# Side-chain chemistry of a minibinder against BclA

The target is a BclA C-terminal domain-containing protein from Bacillus.

Target sequence: MSSWSNNVNGYCGCNNQNGVHVDSCCFSCDGTVPKVGPTGPTGATGAIGGTGPTGATGVTGDTGPTGATGVTGDTGATGPTGATGPTGATGPTGATGVTGATGPTGATGDTGPTGATGTSITATYAFANNTSGTAISVLLGGTNVPLPNNQNIGPGITVSGGNTVFTAANAGNYYISYSINITAALLVSSRITINGAPLAGTINSPALATTSFSATIITTLAAGSAISLQLFGLLAVATLSTTTPGAVLTIIRLS

Starting minibinder sequence: LDPEIMEMIIELIEELIKKAGDDQEKVLEKVREEHKKEGLKNEEELEIVEALVRYVFRKKKEKNQ

Here is the predicted structure of the unmutated complex.
Amino acid sequence: MSSWSNNVNGYCGCNNQNGVHVDSCCFSCDGTVPKVGPTGPTGATGAIGGTGPTGATGVTGDTGPTGATGVTGDTGATGPTGATGPTGATGPTGATGVTGATGPTGATGDTGPTGATGTSITATYAFANNTSGTAISVLLGGTNVPLPNNQNIGPGITVSGGNTVFTAANAGNYYISYSINITAALLVSSRITINGAPLAGTINSPALATTSFSATIITTLAAGSAISLQLFGLLAVATLSTTTPGAVLTIIRLS
Amino acid sequence: LDPEIMEMIIELIEELIKKAGDDQEKVLEKVREEHKKEGLKNEEELEIVEALVRYVFRKKKEKNQ
Repeated sequence: MSSWSNNVNGYCGCNNQNGVHVDSCCFSCDGTVPKVGPTGPTGATGAIGGTGPTGATGVTGDTGPTGATGVTGDTGATGPTGATGPTGATGPTGATGVTGATGPTGATGDTGPTGATGTSITATYAFANNTSGTAISVLLGGTNVPLPNNQNIGPGITVSGGNTVFTAANAGNYYISYSINITAALLVSSRITINGAPLAGTINSPALATTSFSATIITTLAAGSAISLQLFGLLAVATLSTTTPGAVLTIIRLS
Repeated sequence: LDPEIMEMIIELIEELIKKAGDDQEKVLEKVREEHKKEGLKNEEELEIVEALVRYVFRKKKEKNQ
């Protein structure tokens, strides 16, 4: 856990339990750096080796001795020497050899794989609002709301169409939330459009004149989906508020 | 209703007339089609817009005659 400086420009410090800087607590300096998962566990120890083979059978014992020569005949005439006795029997077969030693224990298994890198899909996000008091005219259909202010847009979302179109590069499940605060001459409705088509569940079509609209949804988008906040209706002139944010759009990729 | 807002509404209706044609029934039909197409549920809005269209056509007739 020592503080050691192999590169003071390349690491982030944090404090230890004594209020002293502790380098081992640090993480990457930018919010987009992926973190590597932990190394997997060491593999299991191999099995014990098999018992060795039984030893060979011992050799057959030696042939027994030849029998004794026969006795000399009685005194009188020198008799012939007696015949040589028979050869002795073959000795017994030797004992069976000892069983061989047990084989060695098998090798320890390999270390498991390194864990997957932890990533946050929510690094793909967009926030934008309109605090400029933009006047929006609606004539038979929809007018996209410009969101030029306070933009904070992460990787994976691009802005086009004069700050009216937010394009999601990747397919996924997206959290989308909007609010609008306006003055309207006639009734106006609000919605999110995906590639110009109304997104179900985001539509506000009030029966009475309303100056405040909002919706929140989580929806699945294809890669390259174009997201817009839209005022729509038959006929209206709407001025976005400047005493509250007149329009706000938040987009977060969840998965 | 604020007179400035009414002026802007009349200008929008005149833009609609340029787009859809100088025929009151064609314009009204287009307004009704859009109301139905967008799923707009406010019948009072439709009535107000239709009345405004008829008003603009009547004023055009009075100016030309």

All structures and binding outcomes here are computed predictions, and none has been checked by experiment.

## The glutamates of helices 2 and 3

The first design adds I9A, E38Q and E45I to the starting binder, which serves as the template, meaning the best design so far. The combination is predicted to be neutral, and the template stays. Binder I9 rests on target A185 and L235, whereas the small alanine only grazes target L186 and L235. Binder Q38 gives up the glutamate's salt bridge to target R191 but hydrogen-bonds to the target backbone at G141 and G233. Binder I45 keeps target L187 and loses L234, while binder K30 leaves target L140. The new hydrogen bonds may offset the lost contacts.

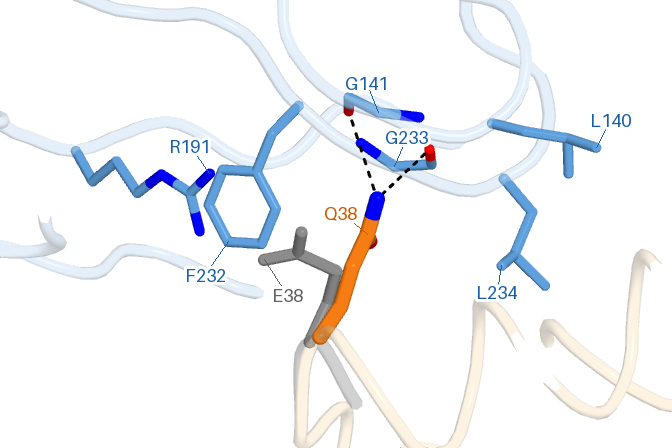
E38Q is shown near target G141, R191 and G233, with the old side chain in gray, the new one in orange and target residues in blue. Each close-up shows one of several predicted models, with close polar atoms joined by dashes; the discussion ignores those that don't recur across predictions.

With K30R, V31M and E34D, all in helix 2, predicted binding is weaker. In the template, these positions cover target L140 and L234, with binder E34 touching both. The mutant cannot be placed reliably on the target, so its contacts are unknown. Aspartate's shorter reach or methionine's extra length could disturb the fit, but no mutation is tested alone.

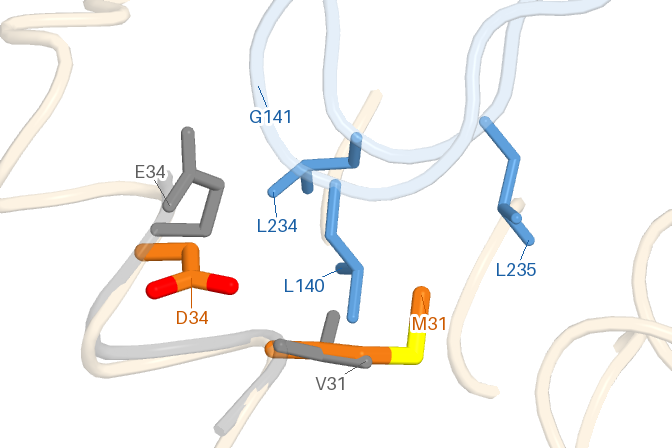
E34D and V31M are shown with target L140, G141, L234 and L235.

E45I on its own is predicted to be deleterious. Binder E45 lies against target L187 and L234; isoleucine retains only L187, and binder I9 also loses target L235. A side chain that branches close to the backbone may be unable to span both leucines, however well its hydrophobicity suits them.

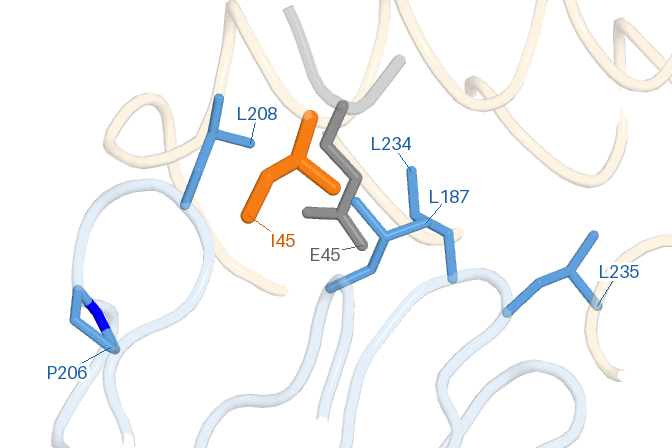
E45I is shown among target L187, P206, L208 and L234.

Combining M8I, E45R and I48K makes the modelled interaction weaker. In the template, binder M8 meets target V237, binder E45 meets L187 and L234, and binder I48 just brushes L186. No dependable complex emerges for the mutant. Two new positive charges beside a leucine-rich surface are a plausible cause, though an unproven one.

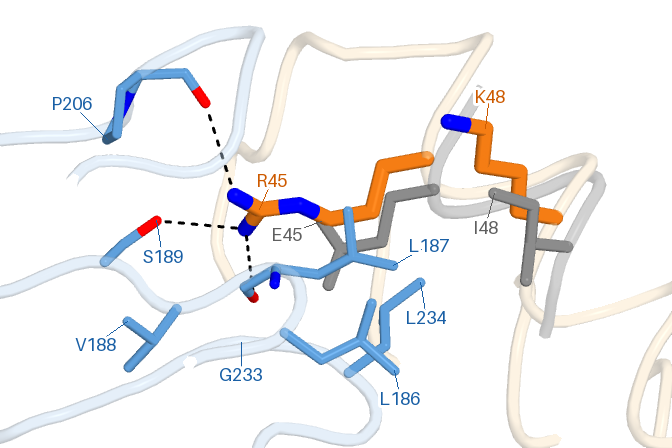
E45R and I48K are shown near target L186, L187 and L234.

The design carrying M8I, E38Q and F57V is predicted to bind about as well as the template, which is retained. Binder I8 preserves methionine's contact with target V237, suggesting that either hydrophobic residue can serve. Binder Q38 loses the salt bridge and only skims target G141, R191 and F232, and binder L12 leaves target S137. Binder position 57 has no consistent target contact before or after. The contacts do not explain why these losses are tolerated.

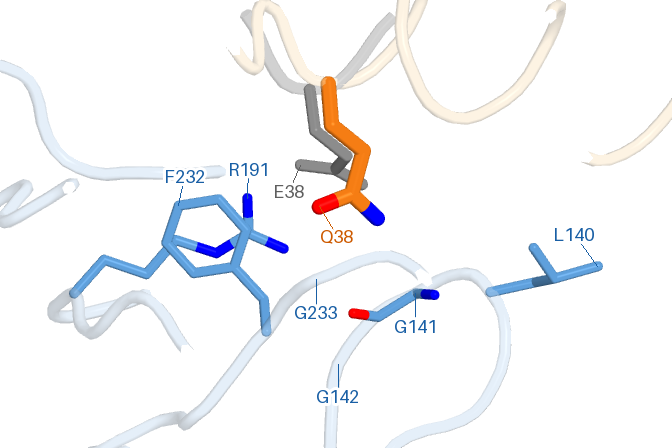
E38Q is shown beside target G141, R191 and F232.

## The surface around target L140, L234 and L235

L12F, K30E and E45L together make predicted binding far weaker. The original binder residues touch different patches of the target: L12 lies on S137 and L235, K30 on L140, and E45 on L187 and L234. The mutant has no trustworthy placement. A rigid ring might crowd the target strand, and replacing E45 may add a penalty, but these effects cannot be separated.

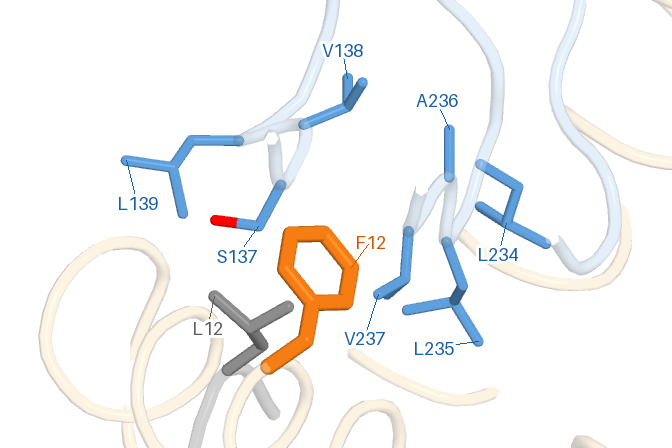
L12F is shown with target S137, L139, L235 and V237.

L40I, in the binder loop between helices 2 and 3, is predicted to be neutral and is not kept. Leucine sits against target F232, G233 and L234, while isoleucine instead meets target I203. Such a different partner suggests that the binder has shifted on the target, so a similar outcome need not mean a similar interface.

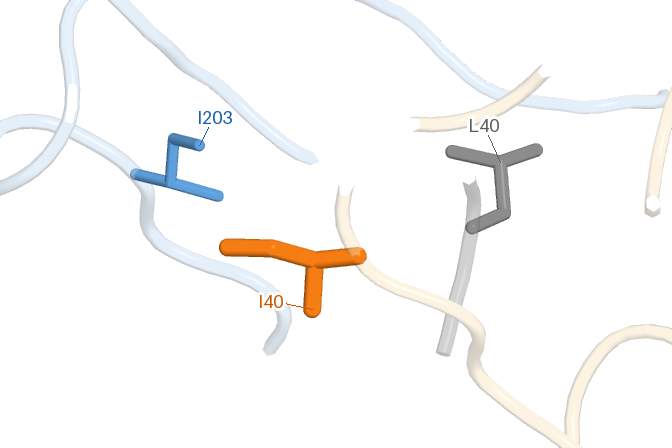
L40I is shown near target I203, with the old binder superimposed on the new pose.

With I5M, E34F and K61R, the modelled interaction gets stronger, and this design becomes the template. Binder I5 touches target A185, whereas the longer, flexible methionine also reaches A184 and V237. Binder F34 keeps target L140 and L234 and adds G141. Binder position 61 has no lasting target contact in either form. Broader hydrophobic packing is the likely explanation, although neither interface mutation is isolated.

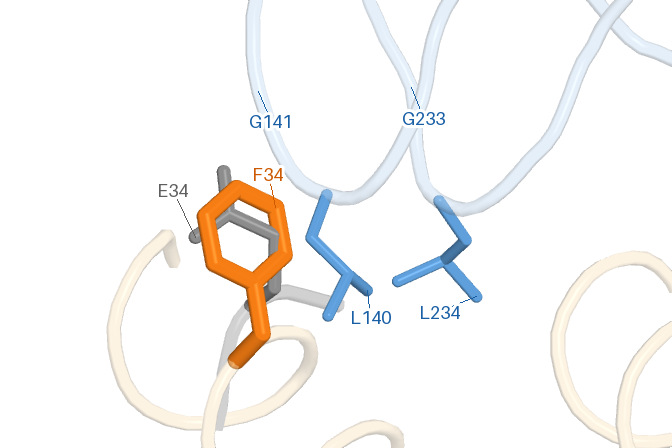
E34F is shown against target L140, G141 and L234.

Adding I13L, E38Q and E45V gives a design that is predicted to bind far worse. In the new template, binder I13 touches target L235, and binder E38 has no stable partner. Binder E45 lies on target L187 and L234 and also hydrogen-bonds to the L234 backbone. The mutant's position is too uncertain to read contacts from, but a valine side chain cannot make that bond, which makes E45V a reasonable suspect.

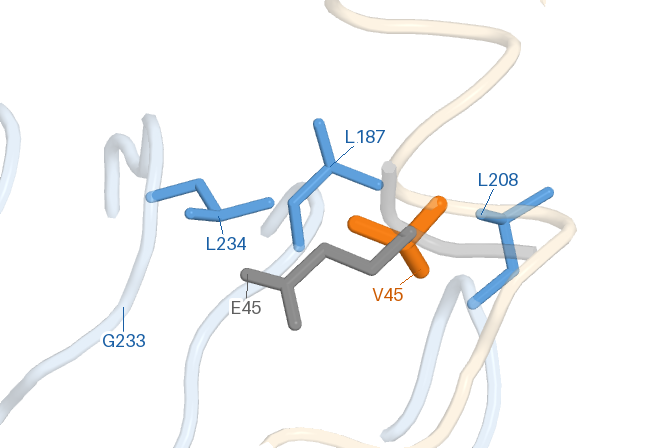
E45V is shown near target L187, L208 and L234.

The next design combines I13L, F34E and H35Y, and its predicted binding is stronger, so all three are carried forward. Binder L13 retains target L235, and binder Y35 lies on target L234 as histidine does. The restored binder E34 keeps target L140 and L234 and hydrogen-bonds to the G141 backbone. Elsewhere, binder L1 and I9 gain target A185, binder M5 gains target T183, and binder E15 loses target L139. These scattered changes suggest that helix 1 settles differently, with no single mutation clearly responsible.

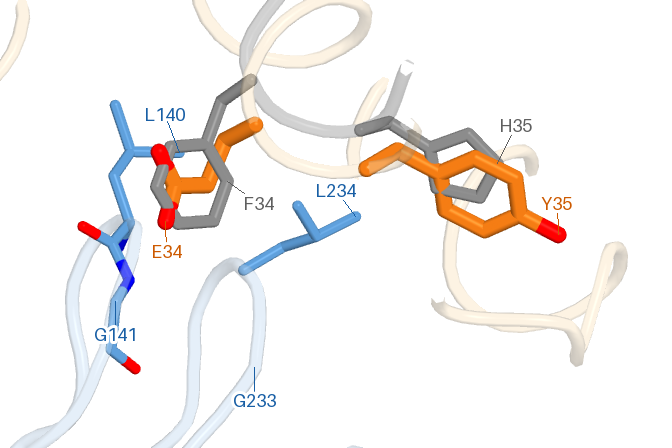
F34E and H35Y are shown with target L140, G141, G233 and L234.

L1K, E45R and L46H are predicted to be strongly deleterious as a set. They replace binder L1 on target A185, binder L46 on target L234, and binder E45 with its hydrogen bond to the L234 backbone. No reliable bound arrangement is found. Putting polar groups on hydrophobic patches while reversing the charge at position 45 probably disrupts several interactions at once.

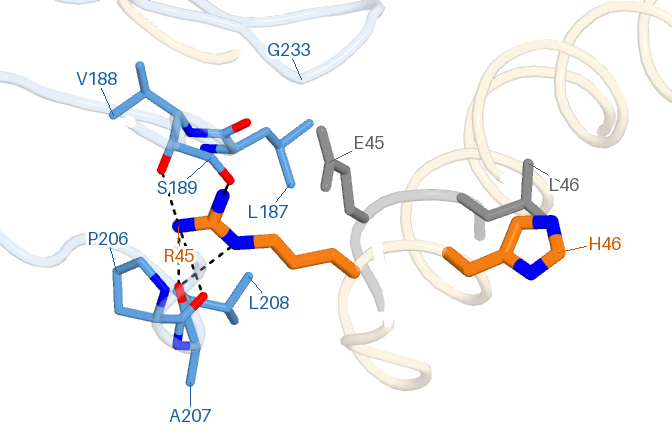
E45R and L46H are shown near target L187, S189, P206 and G233.

## The contact faces of helices 1 and 2

The single mutation L13Y makes the modelled interaction much weaker. Binder L13 rests on target L235, and the tyrosine version yields no credible complex. Since both isoleucine and leucine are accommodated here, the space probably suits an aliphatic side chain better than a large ring bearing a hydroxyl.

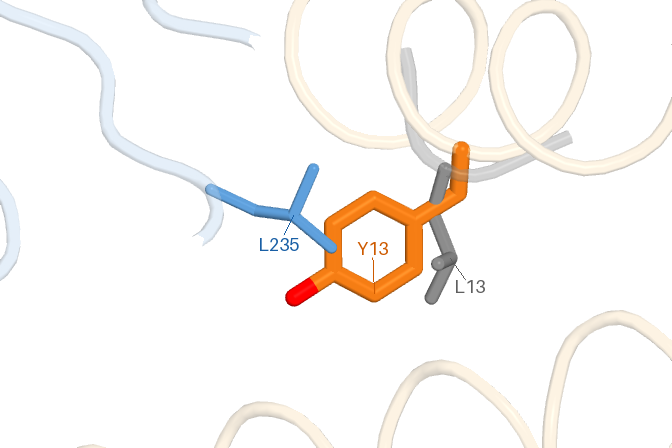
L13Y is shown beside target L235.

E34V is predicted to be beneficial and enters the template. Valine preserves the contacts with target L140 and L234 but gives up the hydrogen bond to target G141. Removing a charge from between two leucines may be worth more than that bond, because a carboxylate is costly to strip of water. This reading fits the earlier designs containing E34F and E34D. The gain with F34E comes alongside two other mutations, which may outweigh the returning charge.

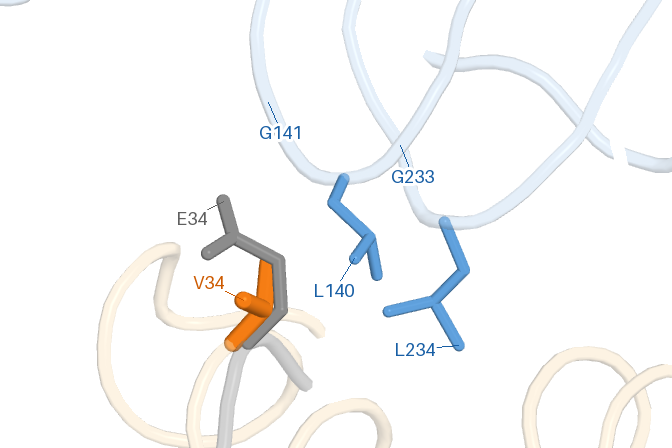
E34V is shown with target L140, G141 and L234.

With L12M, K30M and E44L, the design is predicted to bind better and becomes the template. Binder M12 keeps target S137 and L235 and extends to V237. Binder M30 settles against target L140, which lysine only brushes in the preceding template. Binder L44 remains peripheral, grazing target L187 as glutamate does, along with L208. Flexible, uncharged side chains seem to extend the hydrophobic interface, though the gain belongs to the set.

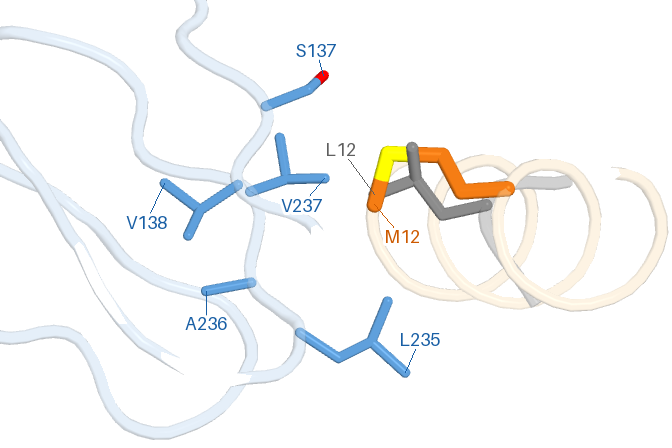
L12M is shown near target S137, L235 and V237.

Under E38R, predicted binding is far weaker, and the template is unchanged. Binder E38 in this template forms a salt bridge with target R191 and lies against F232. The arginine mutant cannot be positioned with confidence. Repulsion from R191, perhaps with added bulk, is a likely cause. Glutamine appears here in two neutral designs and one much weaker design that also replaces E45, so removing the charge may be easier to tolerate than reversing it.

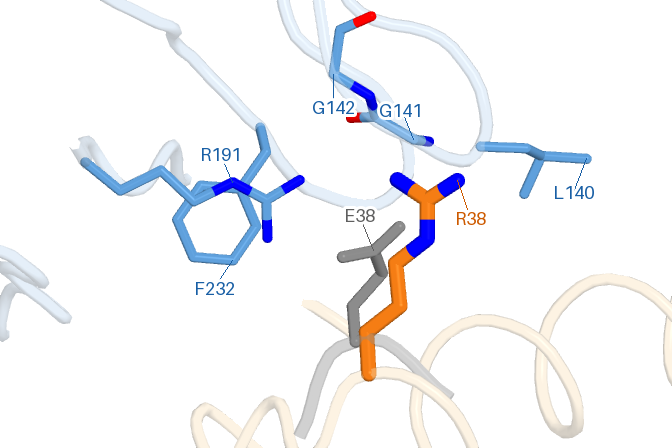
E38R is shown near target R191 and F232, with the variant superimposed on the earlier design's pose.

## The interface as a whole

The best design is the one produced by L12M, K30M and E44L, and it is predicted to bind far better than the start, with a confidently modelled interface. Altogether it carries I5M, L12M, I13L, K30M, E34V, H35Y, E44L and K61R.

Final sequence: LDPEMMEMIIEMLEELIKKAGDDQEKVLEMVREVYKKEGLKNELELEIVEALVRYVFRKKREKNQ

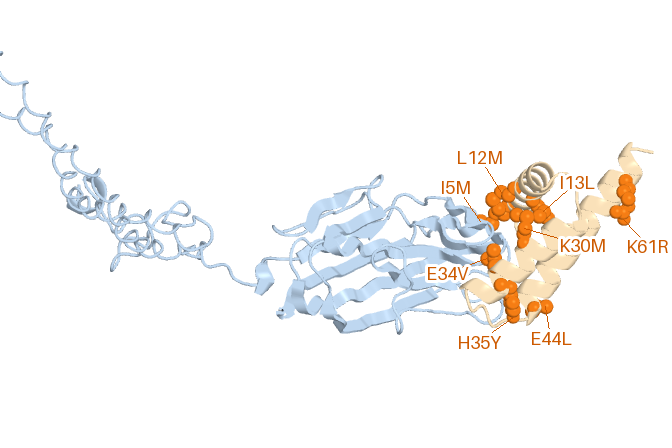
The final complex is shown with the target in pale blue, the binder in pale orange and side chains that differ from the start as orange spheres.

The predictions favor broad hydrophobic coverage of this target. On binder helix 1, M5, M8, I9 and M12 supply flexible or aliphatic side chains to the patch around target A185, L235 and V237, while binder L16 covers target L139 and L140. On helix 2, M30, V31, V34 and Y35 cover target L140 and L234, with the clearest evidence for a compact nonpolar residue at 34. Binder L40, L46 and V49 complete the surroundings of target L234, and binder L52 meets target L186.

The predictions also favor keeping a few polar partners: binder E45 for the target L234 backbone and binder E38 opposite target R191. Binder N42 hydrogen-bonds to the target P206 backbone, although its importance is untested. Single mutations argue against arginine at 38, tyrosine at 13 and isoleucine at 45. Combined mutations suggest, less directly, avoiding other replacements of E45 and polar residues at the binder's hydrophobic contacts.